# A nanobody against coiled-coil domain-containing protein 58

A helical surface poses a problem of mixed chemistry. At this site on coiled-coil domain-containing protein 58 from Physalacriaceae, valine and leucine lie among acidic, basic and amide side chains. A binder must cover the nonpolar groups while finding partners for the polar ones.

Target sequence: MRLNRANAVMRDRAREQSGRSGQGTVQDQACSYLWQELMANWSRRTQLVQYCVDVVDKSLQDKKDIVQNDASSPAEQRKAQAEMYTDQVKRTQIHRELTVEVIVRKRSVDAFRSRCKYFEPPATDEEGRKMWFGSQP

Starting nanobody (VHH): EVQLVESGGGLVQTGDSLRLSCAASGSISSFYWTAWFRQAPGKQRELVARVIMDLGTRYADFAKVRFTISRDTAKQTVYLQMSSLRPEDTAVYYCAVDTKDGLYWGQGTQVTVSS

Backbone model:
């Protein structure tokens, strides 16, 4: 009984030491995984924002072309002018969202850094490293 | 109003590298995006690369490996580093920016790649 208990305690301590070393390795892997997921999510959001920017900018340009085209009827020109106002409101809202997104991403990097103090993005992740070190192009 | 002046174009040979520059009259850190476009004769203008603030960069498929867009906020300059140039890269290259006051374009710089 006592000898078996002593052996169990020693196995638990060995497993605990291995678990702590494995926890260090598991924590490094968890930080790398979390970073990869964060960067993937931000890439998807940037693609969505770029699509929205393209749609609004094309819509605005098309209407500007109508307003400036002498071959367009006055009714078409007035309609296009009114619709440009709506597009400008959308454009302004997208710009506000971009500004907020920059702040949120910087705060998220700071939170990530505090949790993963020994982590550094791989050298192959140029965009991630720019954000990590706070340098901007 | 923002003024954009492209430079660095010219005649080069297949396989050469070339760096285009776009000097802006305003603070490029305040622009919502900066981009390079190109237009080959008889074709529609197409995106080459775009940087949206500090949120990320998008490249056209033909540019993903061979071209790099960058910004120098101290010099108010946007760059396009082009490598492994091919005859199909022959085009007028335009710098464009999106600002609170509108969308602005440069006059373009000609890049010609001979075989």
């Amino acid at each position: 009984m006592r000898l078996n208990r002593a052996n169990a305690v020693m196995r638990d301590r060995a497993r605990e030491q291995s678990g702590r070393s494995g926890q260090g390795t598991v924590q490094d892997q968890a930080c790398s995984y979390l970073w990869q997921e964060l960067m993937a999510n931000w890439s998807r959001r940037t693609q969505l924002v770029q699509y929205c920017v393209d749609v609004v900018d094309k819509s605005l340009q098309d209407k500007k072309d109508i307003v400036q085209n002498d071959a367009s009827s006055p009714a078409e020109q007035r309609k296009a002018q009114a619709e440009m106002y709506t597009d400008q409101v959308k454009r302004t809202q997208i710009h506000r969202e971009l500004t907020v997104e920059v702040i949120v991403r910087k705060r998220s990097v700071d939170a990530f850094r505090s949790r993963c103090k020994y982590f550094e993005p791989p050298a192959t992740d140029e965009e991630g490293r720019k954000m990590w070190f706070g340098s901007q192009p | 109003e923002v003024q954009l002046v492209e430079s660095g174009g010219g005649l080069v040979q297949t396989g050469d590298s070339l760096r285009l520059s776009c000097a802006a009259s305003g603070s490029i850190s305040s622009f919502y995006w900066t981009a390079w476009f190109r237009q080959a004769p008889g074709k529609q203008r197409e995106l080459v690369a775009r940087v949206i603030m500090d949120l990320g960069t998008r490249y056209a498929d033909f540019a993903k490996v061979r071209f790099t867009i960058s910004r120098d906020t101290a010099k108010q300059t946007v760059y396009l580093q082009m490598s492994s140039l091919r005859p199909e890269d022959t085009a007028v290259y335009y710098c464009a920016v999106d600002t609170k006051d509108g969308l602005y374009w440069g006059q373009g710089t000609q890049v010609t790649v001979s075989s």

Residues are numbered sequentially along each chain, without an antibody numbering scheme. All structures and binding effects described here are computed rather than measured. Each variant is made from the current lead, the best design so far, and compared with it.

## I52->L/D54->G/L55->I

In the binder's CDR2, I52 rests against target Q50 and L98, while D54 only grazes the target. Binder L55 contacts target L98, E101, V102 and R105, with backbone hydrogen bonds to T46 and R105. With I52->L/D54->G/L55->I, the complex is predicted to form more readily, and this variant becomes the lead.

L52 additionally reaches target V49. I55 loses the bond to T46 but keeps its other contacts, and binder R50 gains hydrogen bonds with target Q50. The loop may sit more snugly, though no single replacement can take the credit.

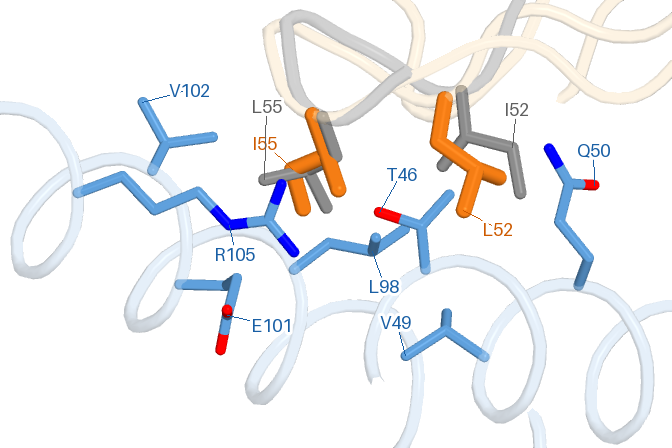
L55->I and I52->L near target V49, Q50, L98 and R105, with old side chains gray, new ones orange and target residues blue. Only one of the repeated predictions is pictured each time, with dashes for its possible hydrogen bonds; some don't hold up in repeat predictions, and the text doesn't count them.

## R50->M

Binder R50, in CDR2, hydrogen-bonds with target Q50, lies against V53 and forms a salt bridge with D54. The R50->M variant is classed as strongly affinity-reducing in the prediction.

No reliable bound arrangement emerges. Methionine is long and flexible but lacks arginine's charge and hydrogen-bond donors, which probably anchor the binder here.

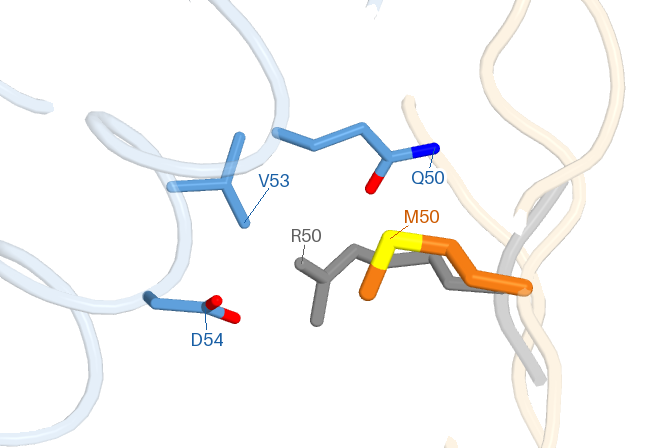
R50->M laid onto the lead's pose, beside target Q50, V53 and D54.

## W33->Y/M53->I/R58->K

Binder W33, in CDR1, covers target V53. In CDR2, M53 contacts target L98, and R58 meets target Q50 and pairs with D54. Set against the lead, W33->Y/M53->I/R58->K is predicted to be a far weaker binder.

The model cannot place it with confidence. A smaller ring over V53 or new branching at binder position 53 could disturb the fit, but this variant cannot separate the causes.

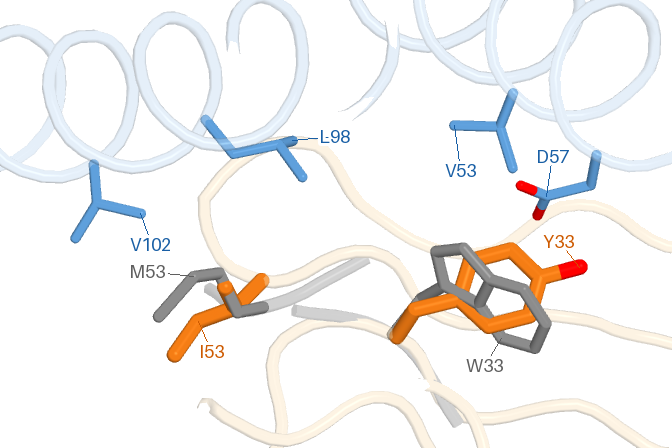
W33->Y and M53->I laid onto the lead's pose, with target V53, D57, L98 and V102.

## Y32->W

The ring of Y32, in the binder's CDR1, lies against target H95 and L98. After Y32->W, the complex is expected to form much less readily.

Tryptophan additionally reaches target R91 and I94, and binder M53 meets target T99. However, binder R50 loses its backbone-mediated bonds with target Q50, and binder D98 loses its bond to H95. The larger ring seems to buy surface contact at the expense of polar geometry.

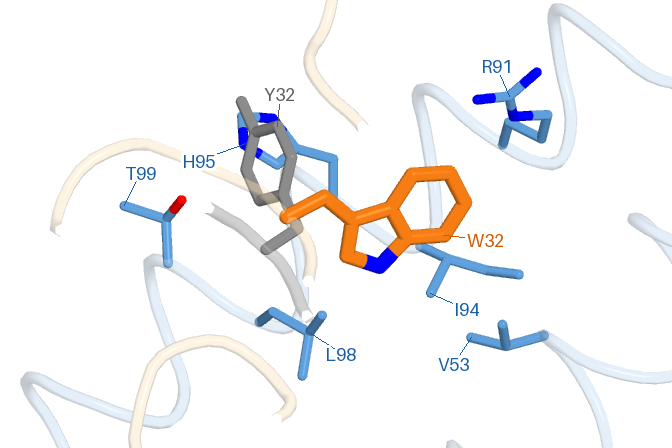
Y32->W among target R91, I94, H95 and L98.

## L103->F

Binder L103, in CDR3, only brushes target R91. The computed effect of L103->F is affinity-reducing.

Phenylalanine lightly touches target D57 and R91 without forming a substantial contact. These marginal changes do not explain the loss.

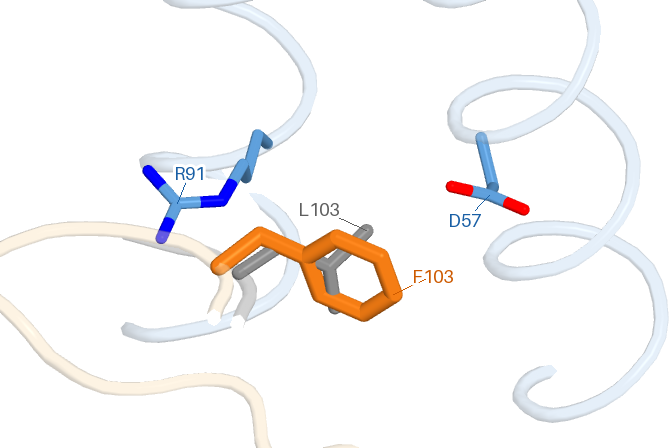
L103->F near target D57 and R91.

## L52->R

Binder L52 nestles against target V49, Q50 and L98. The L52->R variant is modelled as a far weaker binder than the lead.

Its placement on the target is uncertain. This largely nonpolar patch accepts isoleucine and leucine, and burying a charged guanidinium group there is probably costly.

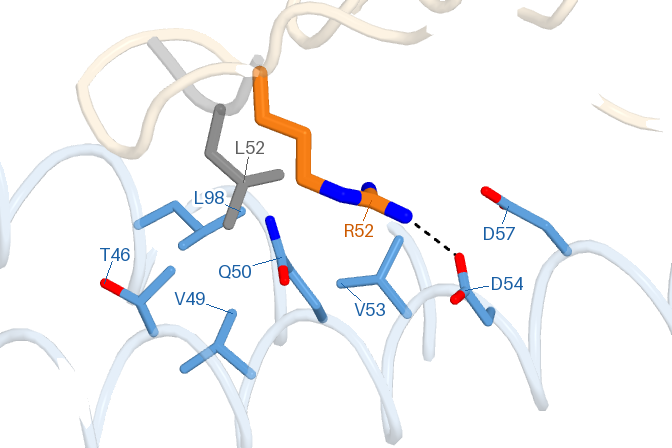
L52->R with target V49, Q50, L98 and their neighbours.

## R50->H

This replacement returns to the binder arginine that engages target Q50, V53 and D54. If the binder undergoes R50->H, the complex is predicted to form far less readily.

No dependable binding geometry is found. Histidine can hydrogen-bond, but it is shorter and mostly neutral. Together with methionine, it suggests that this position needs both reach and positive charge.

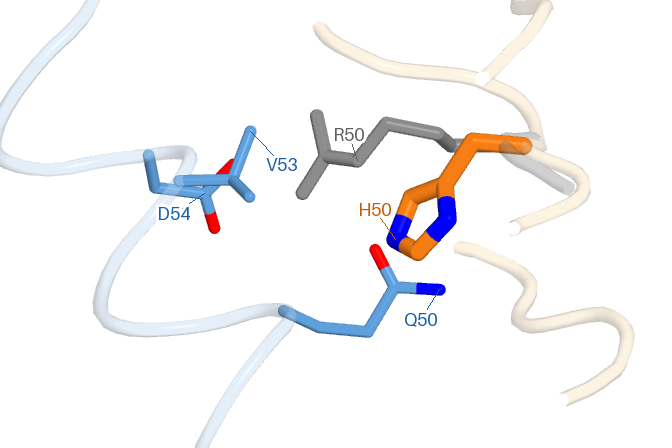
R50->H laid onto the lead's pose, facing target Q50, V53 and D54.

## G54->Y/G56->D/D98->N

In the binder's CDR2, G54 skims target M131, and G56 skims T46, Q50 and E127. Binder D98, in CDR3, forms a salt bridge with target R91 and a hydrogen bond with H95. The prediction classes G54->Y/G56->D/D98->N as strongly affinity-reducing.

The variant has no convincing docked position. Asparagine gives up the charge that pairs with R91, while replacing the glycines may crowd or strain CDR2. Either could be responsible.

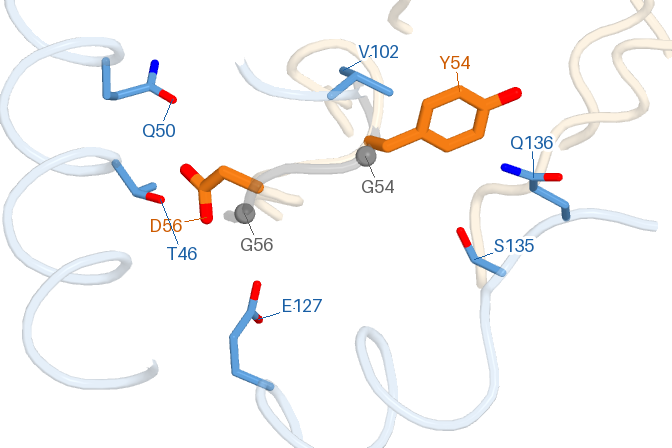
G54->Y and G56->D near target T46, Q50, V102, E127 and Q136.

## R58->K

Binder R58 lies along target Q50 and forms a salt bridge with target D54. On its own, R58->K is predicted to give a stronger binder, and it becomes the lead.

Lysine preserves both interactions, and the backbone of binder G56 gains a hydrogen bond to target Q50. The slimmer cation may let the loop settle closer. This also suggests that the loss with W33->Y/M53->I/R58->K involves the other replacements.

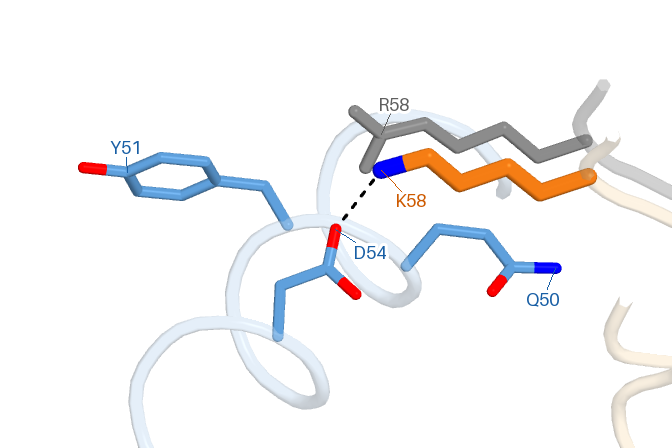
R58->K beside target Q50, Y51 and D54.

## T34->V

Binder T34, in CDR1, makes no persistent contact with the target. With T34->V, the complex is expected to form more readily, and the replacement is carried forward.

Valine also stays out of the interface, but binder framework residue R71 gains a hydrogen bond to the backbone of target Q136. Exchanging a hydroxyl for a methyl group may improve the packing beneath the loops, an indirect effect that the contacts cannot confirm.

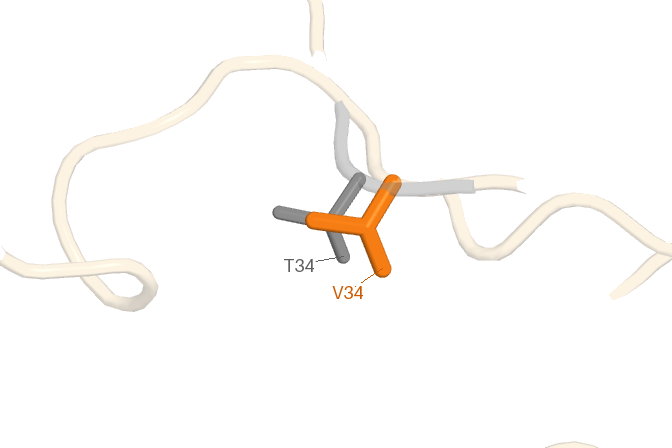
T34->V, with no target residue close enough to be drawn.

## R50->S/K58->R/T99->Q

Binder R50 and K58 both engage target Q50 and D54, while T99 in the binder's CDR3 lightly touches target R91 and H95. R50->S/K58->R/T99->Q is computed to be strongly affinity-reducing.

No trustworthy complex results. Serine lacks arginine's reach and charge, making it the likeliest cause given the earlier replacements at position 50. The return to R58 also undoes a predicted gain.

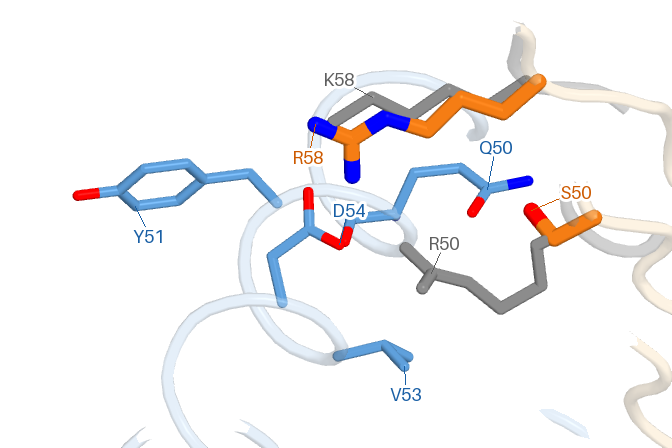
R50->S and K58->R laid onto the lead's pose, with target Q50, V53 and D54.

## S29->T/G54->K/G56->D

Binder S29, in CDR1, grazes target Q136, and G54 grazes V102, Q136 and P137. The backbone of binder G56 bonds to target Q50. Compared with the lead, S29->T/G54->K/G56->D is predicted to bind far more weakly.

Its binding mode is unresolved. Both glycines are again replaced, this time with binder D98 intact, which points tentatively to the shape of CDR2.

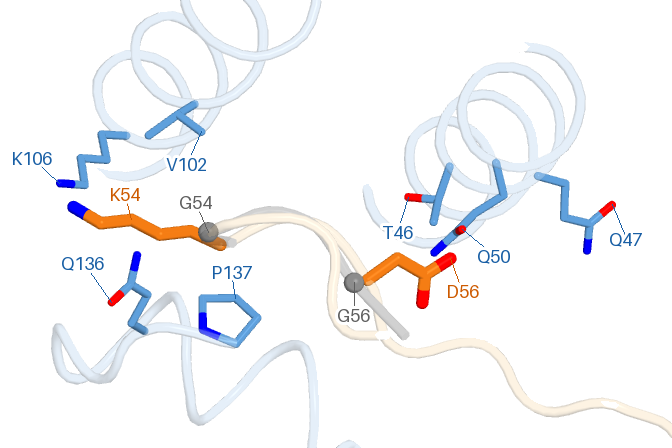
G56->D and G54->K laid onto the lead's pose, near target Q50, V102, Q136 and P137.

## G54->A

Here a single methyl group is added where binder G54 skims target V102, Q136 and P137. With G54->A, the complex is predicted to form far less readily.

Even this small addition leaves the model without a settled pose. The loop may need a backbone conformation or close approach that favors glycine. The starting design accommodates aspartate here, so the restriction may depend on the neighbouring replacements.

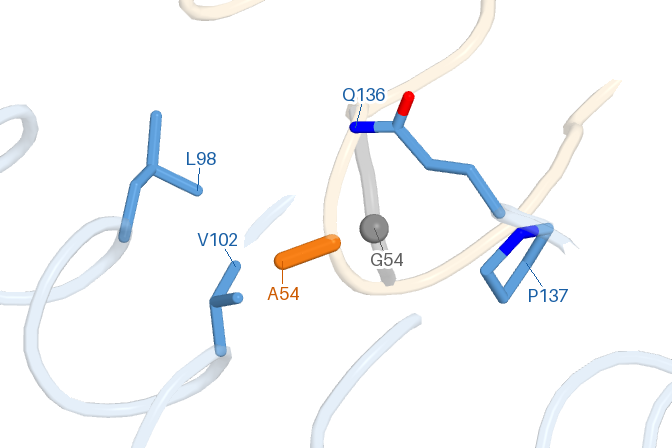
G54->A laid onto the lead's pose, near target L98, V102, Q136 and P137.

## I55->V

Binder I55 now contacts target T46, L98, E101 and V102, and its backbone bonds to R105. I55->V is classed as about affinity-neutral in the prediction, so the lead keeps isoleucine.

Valine loses the contact with V102 but retains the rest. A slightly smaller aliphatic group apparently suffices, and the backbone bond does not need the extra carbon.

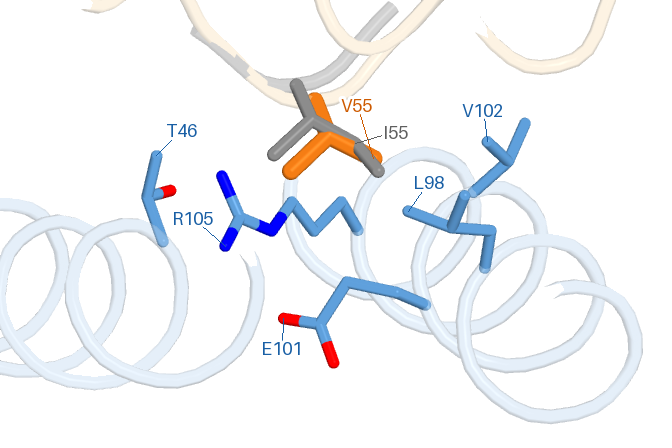
I55->V among target T46, L98, E101, V102 and R105.

## S29->T/Y32->K/D98->T

Binder S29 lies at the fringe near target Q136, Y32 covers target H95 and L98, and D98 binds target R91 and H95. The S29->T/Y32->K/D98->T variant is expected to be a far weaker binder than the lead.

It cannot be positioned reliably. Removing an acid and adding a cation near target R91 plausibly turns attraction into repulsion, and the aromatic cover is lost too. The individual effects remain unknown.

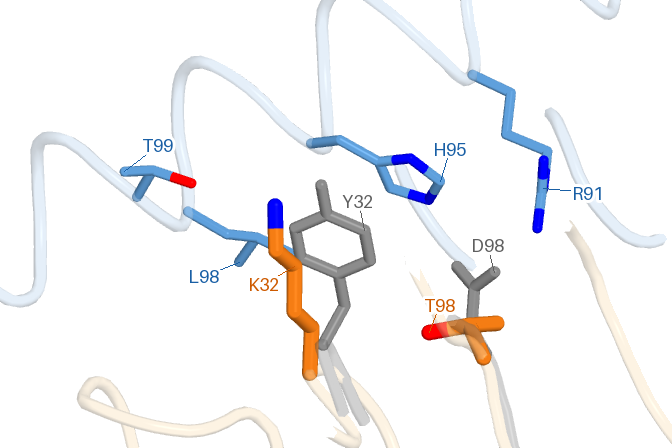
D98->T and Y32->K laid onto the lead's pose, with target R91, H95 and L98.

## W33->Y/M53->I/G102->A

Binder W33 rests on target V53. Binder M53 now only brushes target V102 and Q136, and G102 in CDR3 brushes R91. After W33->Y/M53->I/G102->A, the complex is predicted to form much less readily.

The binder shifts. Y33 keeps contact with V53 and hydrogen-bonds to target D57, which also pairs with binder R50. Binder F37 meets target Q61, while binder R45 approaches the like charge of target K64. Binder L52 leaves target V49, and Q50 loses a backbone bond from R50 and its contact with K58. The new contacts apparently fail to compensate. W33->Y/M53->I again falls under suspicion, although neither replacement is tested alone.

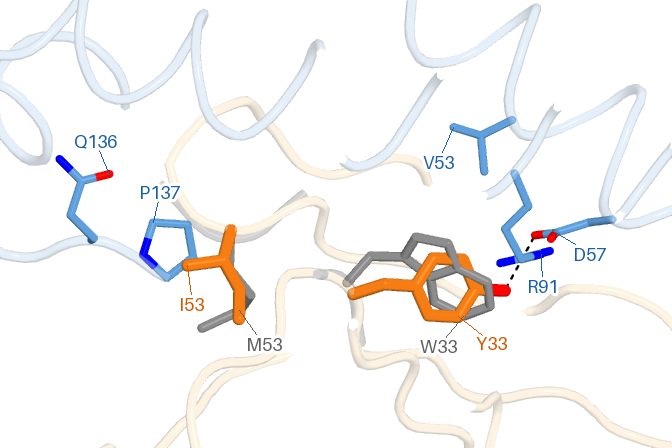
W33->Y and M53->I with target V53, D57, Q136 and P137.

## V51->Y/G54->H/I55->P

In the binder's CDR2, V51 and G54 lightly touch target P137, while I55 covers the patch around target L98 and bonds through its backbone to R105. The computed effect of V51->Y/G54->H/I55->P is strongly affinity-reducing.

No credible bound structure appears. Proline constrains the backbone and both other replacements add bulk, although losing G54 could suffice, as the alanine variant suggests.

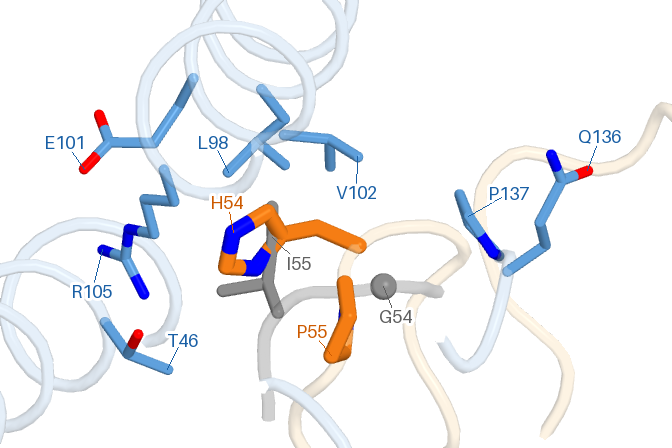
I55->P and G54->H laid onto the lead's pose, near target L98, V102, R105 and P137.

## What this target wants from a binder

The best design carries T34->V/I52->L/D54->G/L55->I/R58->K. It is predicted to bind far better than the starting nanobody, with a confidently modelled interface.

Final sequence: EVQLVESGGGLVQTGDSLRLSCAASGSISSFYWVAWFRQAPGKQRELVARVLMGIGTKYADFAKVRFTISRDTAKQTVYLQMSSLRPEDTAVYYCAVDTKDGLYWGQGTQVTVSS

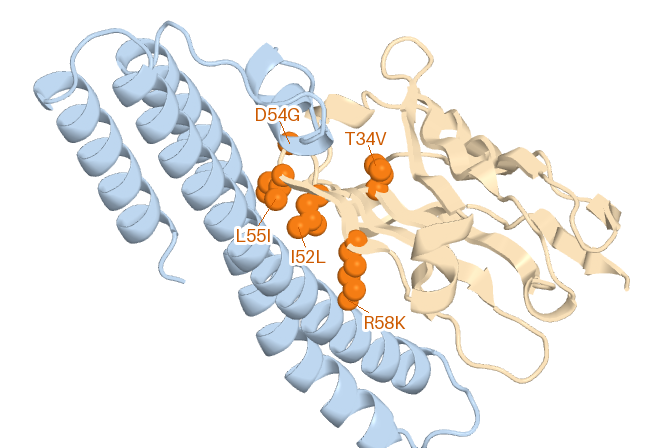
The final complex, with the target pale blue, the binder pale orange and side chains that differ from the start as orange spheres.

The predictions favor cations facing target Q50 and D54: arginine at binder position 50 and lysine at 58. They favor aliphatic groups over the patch formed by target V49, L98 and V102, with leucine at binder position 52 and isoleucine or valine at 55. Tyrosine at 32 suits target H95 and L98, and valine at 34 seems to help indirectly.

In this CDR2, glycine is favored at 54. Binder W33 over target V53, G56 beside Q50 and D98 opposite R91 also appear worth keeping, though they are replaced only in combinations. Binder R71 adds hydrogen bonds to the backbone of target Q136 and P137.

The predictions disfavor losing the arginine at binder position 50, placing arginine at 52, adding a side chain at 54, and enlarging 32 or 103. Extra contact appears to be of little value when it disturbs the hydrogen bonds around target Q50.